Q: The target is lactoylglutathione lyase from an unclassified Novosphingobium: MKGASIMLAASALLAAQAAQAGEPAALPPARLVGTVLNAVAIERELAFYENAFGLKVGMTLDHGTRREYMLRFSADPGEAGLIIVHDTAPEAPARLAHGNAFDRIVLRVSDMDALVRRLDASGTAHQPVRAAAQGYRVLLLQDPEGYPLEIIQSSAAAREPGQ

The starting minibinder is: KYKIEMSDDMADALADDLVENIDEYAGEGMTLKQIAAKFFKDNPELLGPDAMKVLFDDDDEDEFKPDVEGTEEWLEKFLEKAEKRLAARQ

Structure prediction before any mutation:
Amino acid sequence: MKGASIMLAASALLAAQAAQAGEPAALPPARLVGTVLNAVAIERELAFYENAFGLKVGMTLDHGTRREYMLRFSADPGEAGLIIVHDTAPEAPARLAHGNAFDRIVLRVSDMDALVRRLDASGTAHQPVRAAAQGYRVLLLQDPEGYPLEIIQSSAAAREPGQ
Amino acid sequence: KYKIEMSDDMADALADDLVENIDEYAGEGMTLKQIAAKFFKDNPELLGPDAMKVLFDDDDEDEFKPDVEGTEEWLEKFLEKAEKRLAARQ
Repeated sequence: MKGASIMLAASALLAAQAAQAGEPAALPPARLVGTVLNAVAIERELAFYENAFGLKVGMTLDHGTRREYMLRFSADPGEAGLIIVHDTAPEAPARLAHGNAFDRIVLRVSDMDALVRRLDASGTAHQPVRAAAQGYRVLLLQDPEGYPLEIIQSSAAAREPGQ
Repeated sequence: KYKIEMSDDMADALADDLVENIDEYAGEGMTLKQIAAKFFKDNPELLGPDAMKVLFDDDDEDEFKPDVEGTEEWLEKFLEKAEKRLAARQ
């Protein structure tokens, strides 16, 4: 049965591939790679994310009058990143115009008390920590460029989500 | 011309990831450089879309652009880190 077992396994694989090829087109799941934020005061913006969240610049891309700074939340290749872009062109805006369409960035932390201590130690303004109805803790603040941030910690206090 | 710089910690993390999963990228007759090219092309989120445009043409080849090789210090550092890890696994 050794050869037949191998041929049976190969046949099952081929049948699975044929069935997959004959199905209606199913889109593979999209994956968020990251978000891209413009910054005018790049040093202040980068320092904020390092101080508050421990995010360091993992990579930079310098393209003439455009410099990109990739901040990574982990070494996990599947995790979305945060990219900060600094436009040094002569016509670059001196200030950002946030408008009213984009609302906020939501980040999860495992230890909101530690975050608050870091923010207070650096003199970073934030709203009081609030308990949400589902037992989450919530903290609202803005980063130095004025991007609204909502920080959450799940109800399993200081425990990482997911098993 | 573009310029990419990469922290040592990020280069280490990427080398760990490549080497831990090398069988997913290595093919018969591939150099480590070609394996690395496939690694980044299969995982474009690792470097992001603008860096991918710097490193690769819009083709199916598992190769860095010719002018990237020898001019990107981070790539040489990353490849050295990956090679060292592969040697240690022997």

A: Every structure and binding effect described here is predicted by computation, not measured.

Q: What does p.Glu45Asp do in the binder?

A: It ranks about level with the start, which stays the baseline. This loop residue keeps its salt bridge to target Arg31 and its contact with Val33, so a shorter acid seems to serve equally. Elsewhere, binder Ile4 loses touch with target Leu61.

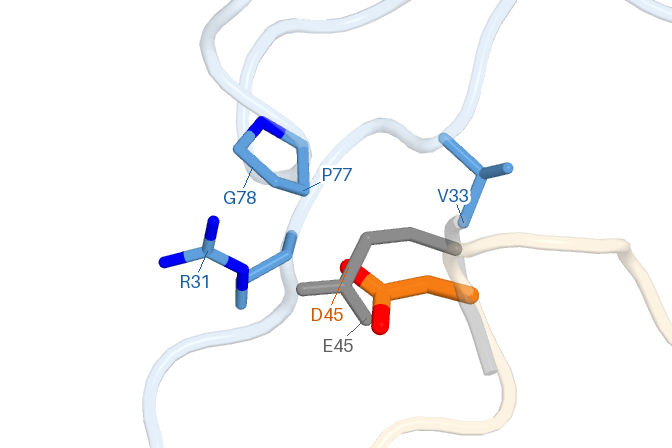
p.Glu45Asp near target Arg31 and Val33, with the old side chain gray, the new one orange and target residues blue. Only one of the repeated predictions is pictured each time, with dashes for its possible hydrogen bonds; the description keeps to bonds found in a majority of the models.

Q: And p.Ser7Gly?

A: Predicted affinity is lower. Binder Ser7, just past the strand, rests against target Gly58 and shares a backbone hydrogen bond with it; the variant has no reliable placement. Glycine could make that bond too, but its flexibility may loosen the pairing.

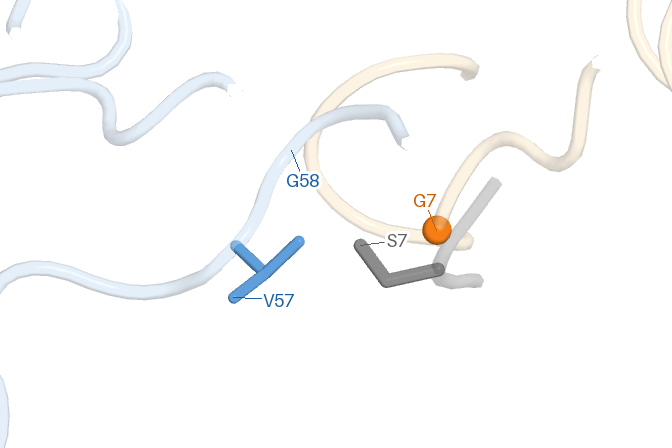
p.Ser7Gly beside target Val57 and Gly58.

Q: What about p.Tyr2His, p.Ser7Tyr and p.Leu46Tyr together?

A: The trio ranks lower. In the baseline, these loop residues meet target Leu61 and His63, Gly58, and Pro77, respectively. The new binding mode is uncertain. Tyrosine might crowd Gly58, but no mutation can be blamed individually.

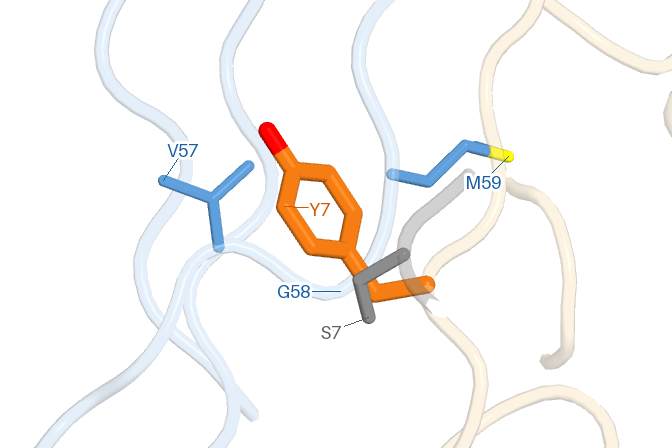
p.Ser7Tyr with target Val57, Gly58 and Met59.

Q: How does p.Asp50Leu fare?

A: It is predicted to destabilize the complex, and its position on the target becomes unclear. Asp50, in the binder's third helix, forms a salt bridge with target Arg66 while lying near the like-charged Glu68. Leucine removes both attraction and repulsion, suggesting that this charged patch prefers the acid on balance.

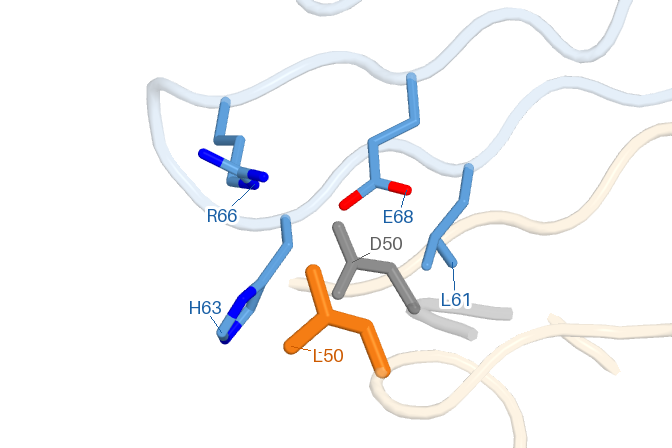
p.Asp50Leu among target Leu61, His63, Arg66 and Glu68.

Q: Suppose p.Glu5Arg, p.Glu45Lys and p.Ala51Asp are combined?

A: That is computed to be unfavorable, with no dependable pose. Originally, binder Glu5 pairs its strand backbone with target Thr60, Glu45 bridges to Arg31, and Ala51 in the third helix grazes Met59 and Leu61. Lysine could repel Arg31, and aspartate may suit hydrophobic neighbors poorly, but these effects are not separated.

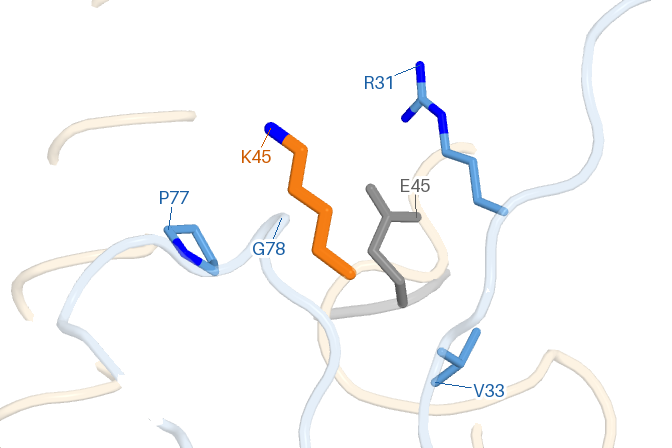
p.Glu45Lys near target Arg31 and Val33.

Q: And p.Tyr2Asn with p.Ile4Asp and p.Met6Asn?

A: Predicted affinity falls. Binder Tyr2 and the strand residues Ile4 and Met6 together cover target Met59, Leu61 and His63. With all three made small and polar, no convincing arrangement emerges, plausibly because hydrophobic cover is lost.

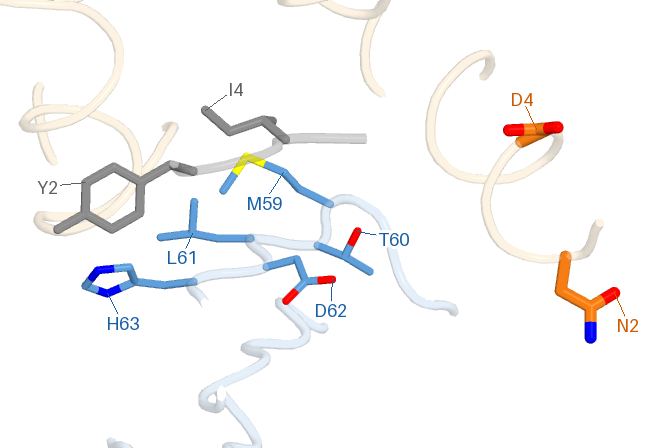
p.Ile4Asp and p.Tyr2Asn, overlaid on the earlier design's pose, along target Met59 to His63.

Q: What does p.Tyr2Asp do?

A: It ranks higher and becomes the baseline. Where tyrosine lay against target Leu61 and His63, aspartate keeps the His63 contact and adds a hydrogen bond to it. That polar pairing may outweigh the loss of Leu61 contact by both this residue and binder Ile4.

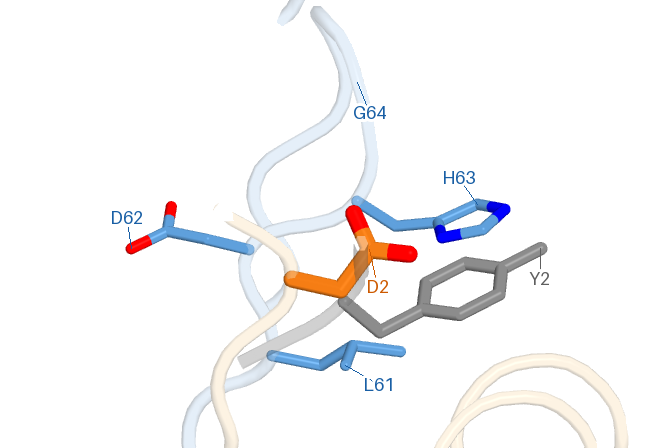
p.Tyr2Asp beside target Leu61 and His63.

Q: What follows from p.Ala13Gly plus p.Leu46Tyr?

A: The pair is predicted to stabilize the complex, and both carry forward. In the binder's first helix, Ala13 sat against target Pro77; glycine only brushes it and Ala75. Tyr46 keeps leucine's contact with Pro77. Aromatic rings often stack well on proline, though either mutation could be responsible. Tyr46 also appeared in the lower-ranking third step, so its company matters.

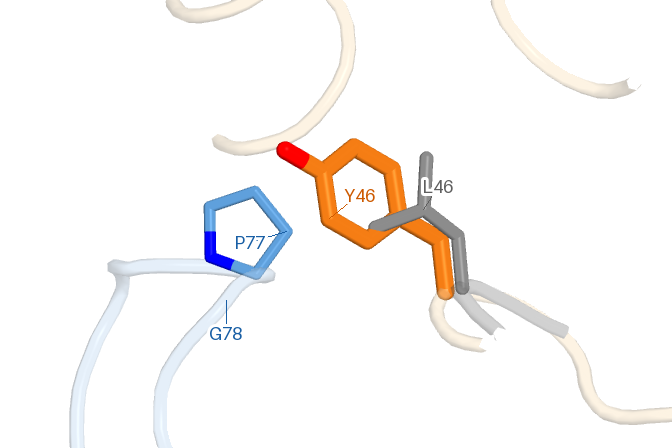
p.Leu46Tyr next to target Pro77 and Gly78.

Q: How about p.Ala51Val?

A: The variant ranks below the baseline. Valine presses against target Met59 and Leu61, which alanine only skimmed, and binder Asp50 regains a salt bridge to target Arg66 that had lapsed. These added contacts do not explain the decline; valine's poorer fit to helices might.

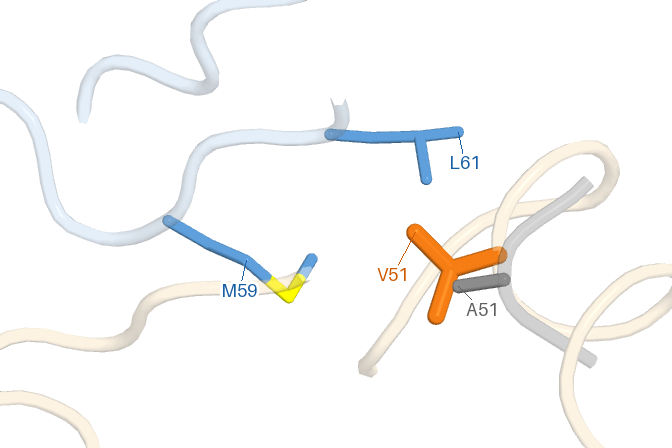
p.Ala51Val facing target Met59 and Leu61.

Q: And p.Tyr46Glu with p.Ala51Gly?

A: Together they are computed to be unfavorable. Binder residue 46 leaves target Pro77 and hardly reaches Met70, while Gly51 retains only a faint touch on Leu61. Binder Leu47 also loses target Met59. New contacts from binder Lys3 to target Asp62, and from binder Pro49 to target Glu68 and Ile83, apparently cannot compensate.

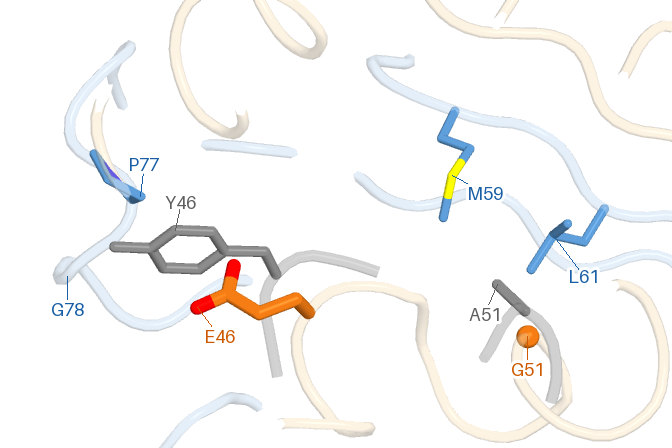
p.Tyr46Glu and p.Ala51Gly with target Met59, Leu61 and Pro77.

Q: What happens with p.Met10Phe?

A: Predicted affinity is essentially unchanged, so methionine stays. From the binder's first helix, it contacts target Gly58, Met59, Met70 and Arg72. Phenylalanine keeps these and adds Pro77, suggesting room for another large hydrophobic residue, without a clear benefit.

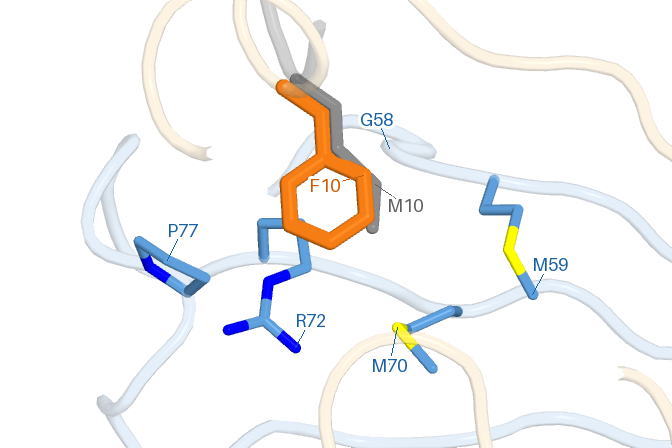
p.Met10Phe among target Gly58, Met59, Met70, Arg72 and Pro77.

Q: What about p.Lys3His and p.Met6Trp?

A: The design ranks far lower and cannot be placed with confidence. Both sit in the binder's strand, where Lys3 makes a backbone hydrogen bond with target Asp62 and Met6 now lightly touches Gly58 and Met59. A bulky tryptophan could disrupt the strand pairing, although histidine may contribute.

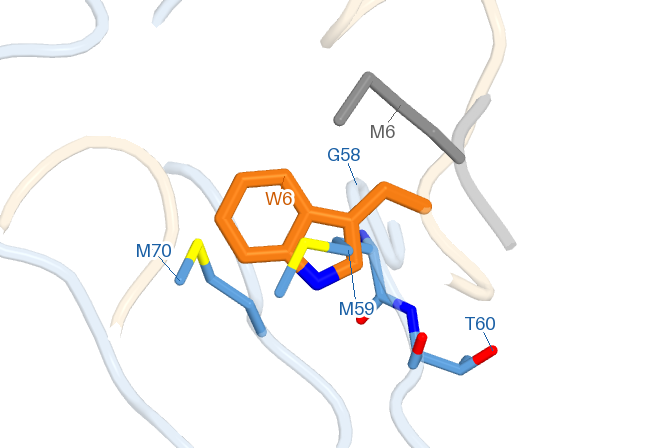
p.Met6Trp, overlaid on the earlier design's pose, near target Gly58, Met59 and Met70.

Q: And p.Met10Arg?

A: This mutation is predicted to destabilize the complex. Arginine keeps target Gly58 and Arg72 and reaches Pro77, but gives up Met59 and Met70 and brings positive charge close to Arg72. Since phenylalanine is tolerated, charge and lost hydrophobic contact are likelier causes than size.

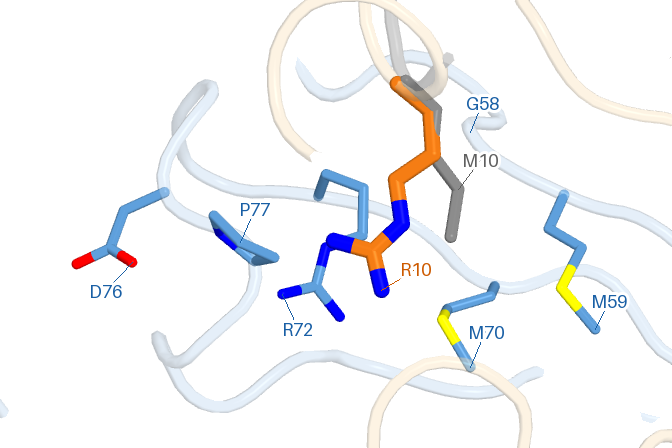
p.Met10Arg near target Met59, Met70, Arg72 and Pro77.

Q: How do p.Asp9Glu, p.Ala11Ile and p.Gln34Glu fare together?

A: Predicted affinity is far higher, and all three enter the baseline. None of the original residues, 9 and 11 in the binder's first helix and 34 in its second, touches the target consistently. Afterward only Glu9 does, grazing target Lys56. Elsewhere, binder Asp50 recovers its salt bridge to target Arg66, and binder Val54 meets target His63. The effect may be indirect, through how the helices settle, and no single mutation can take the credit.

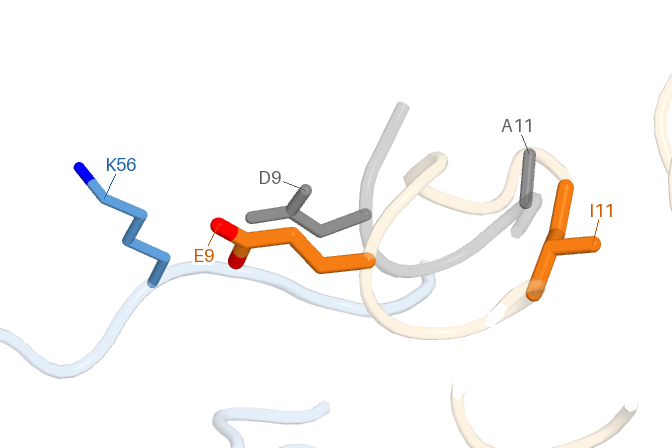
p.Asp9Glu and p.Ala11Ile, shown with target Lys56.

Q: What does p.Glu5Gln with p.Asp42Glu do?

A: The ranking hardly moves, and neither is kept. Binder residue 5 retains its backbone hydrogen bond to target Thr60, which needs no side-chain charge. Residue 42, in the second helix, has no lasting target contact either way.

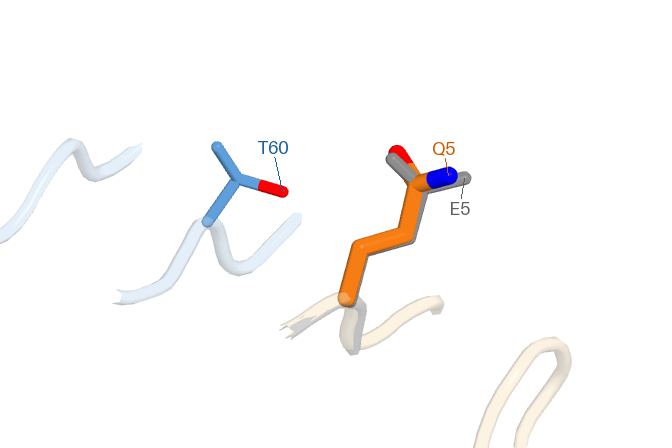
p.Glu5Gln opposite target Thr60.

Q: And p.Ile4Leu?

A: It ranks lower. Both side chains contact target Met59 and Leu61 from the binder's strand, but binder Val54 loses target His63. Isoleucine's branching near the backbone favors strands and may hold the interface in better shape.

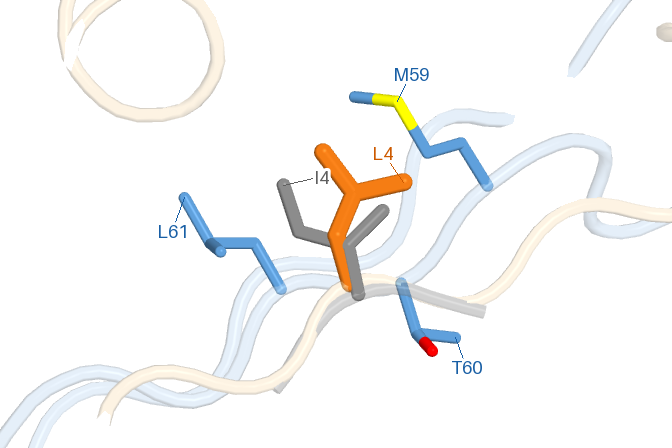
p.Ile4Leu against target Met59, Thr60 and Leu61.

Q: Which design is best overall?

A: The one from step fourteen, carrying p.Tyr2Asp, p.Asp9Glu, p.Ala11Ile, p.Ala13Gly, p.Gln34Glu and p.Leu46Tyr. It ranks far above the start, with a confidently predicted interface.

Its sequence is: KDKIEMSDEMIDGLADDLVENIDEYAGEGMTLKEIAAKFFKDNPEYLGPDAMKVLFDDDDEDEFKPDVEGTEEWLEKFLEKAEKRLAARQ

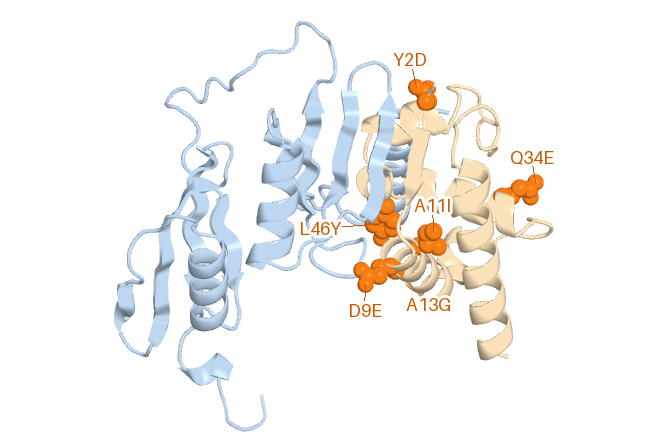
The final complex, with the target pale blue, the binder pale orange and side chains that differ from the start as orange spheres.

Q: What does this target want from a binder?

A: The predictions favor a strand-like edge whose backbone, at binder residues 3, 5 and 7, pairs with target Asp62, Thr60 and Gly58, with serine preferred over glycine at 7. Hydrophobic binder residues Ile4, Met6, Met10 and Leu47 cover target Met59, with Ile4 also reaching Leu61 and Met10 reaching Met70. Binder Tyr46, Leu14 and Asp17 surround target Pro77.

Acids are favored at binder position 2, hydrogen bonding to target His63, and at 50, facing target Arg66. Either acid serves at 45 in the starting design, although its salt bridge is absent from the final one.

The predictions argue against arginine at binder position 10, leucine at 4 or 50, and valine at 51. Less certainly, since they come in combinations, they disfavor polar residues at 4 and 6, tryptophan at 6 and glutamate at 46. Extra contacts alone do not ensure higher predicted affinity, and positions with little direct contact can matter greatly.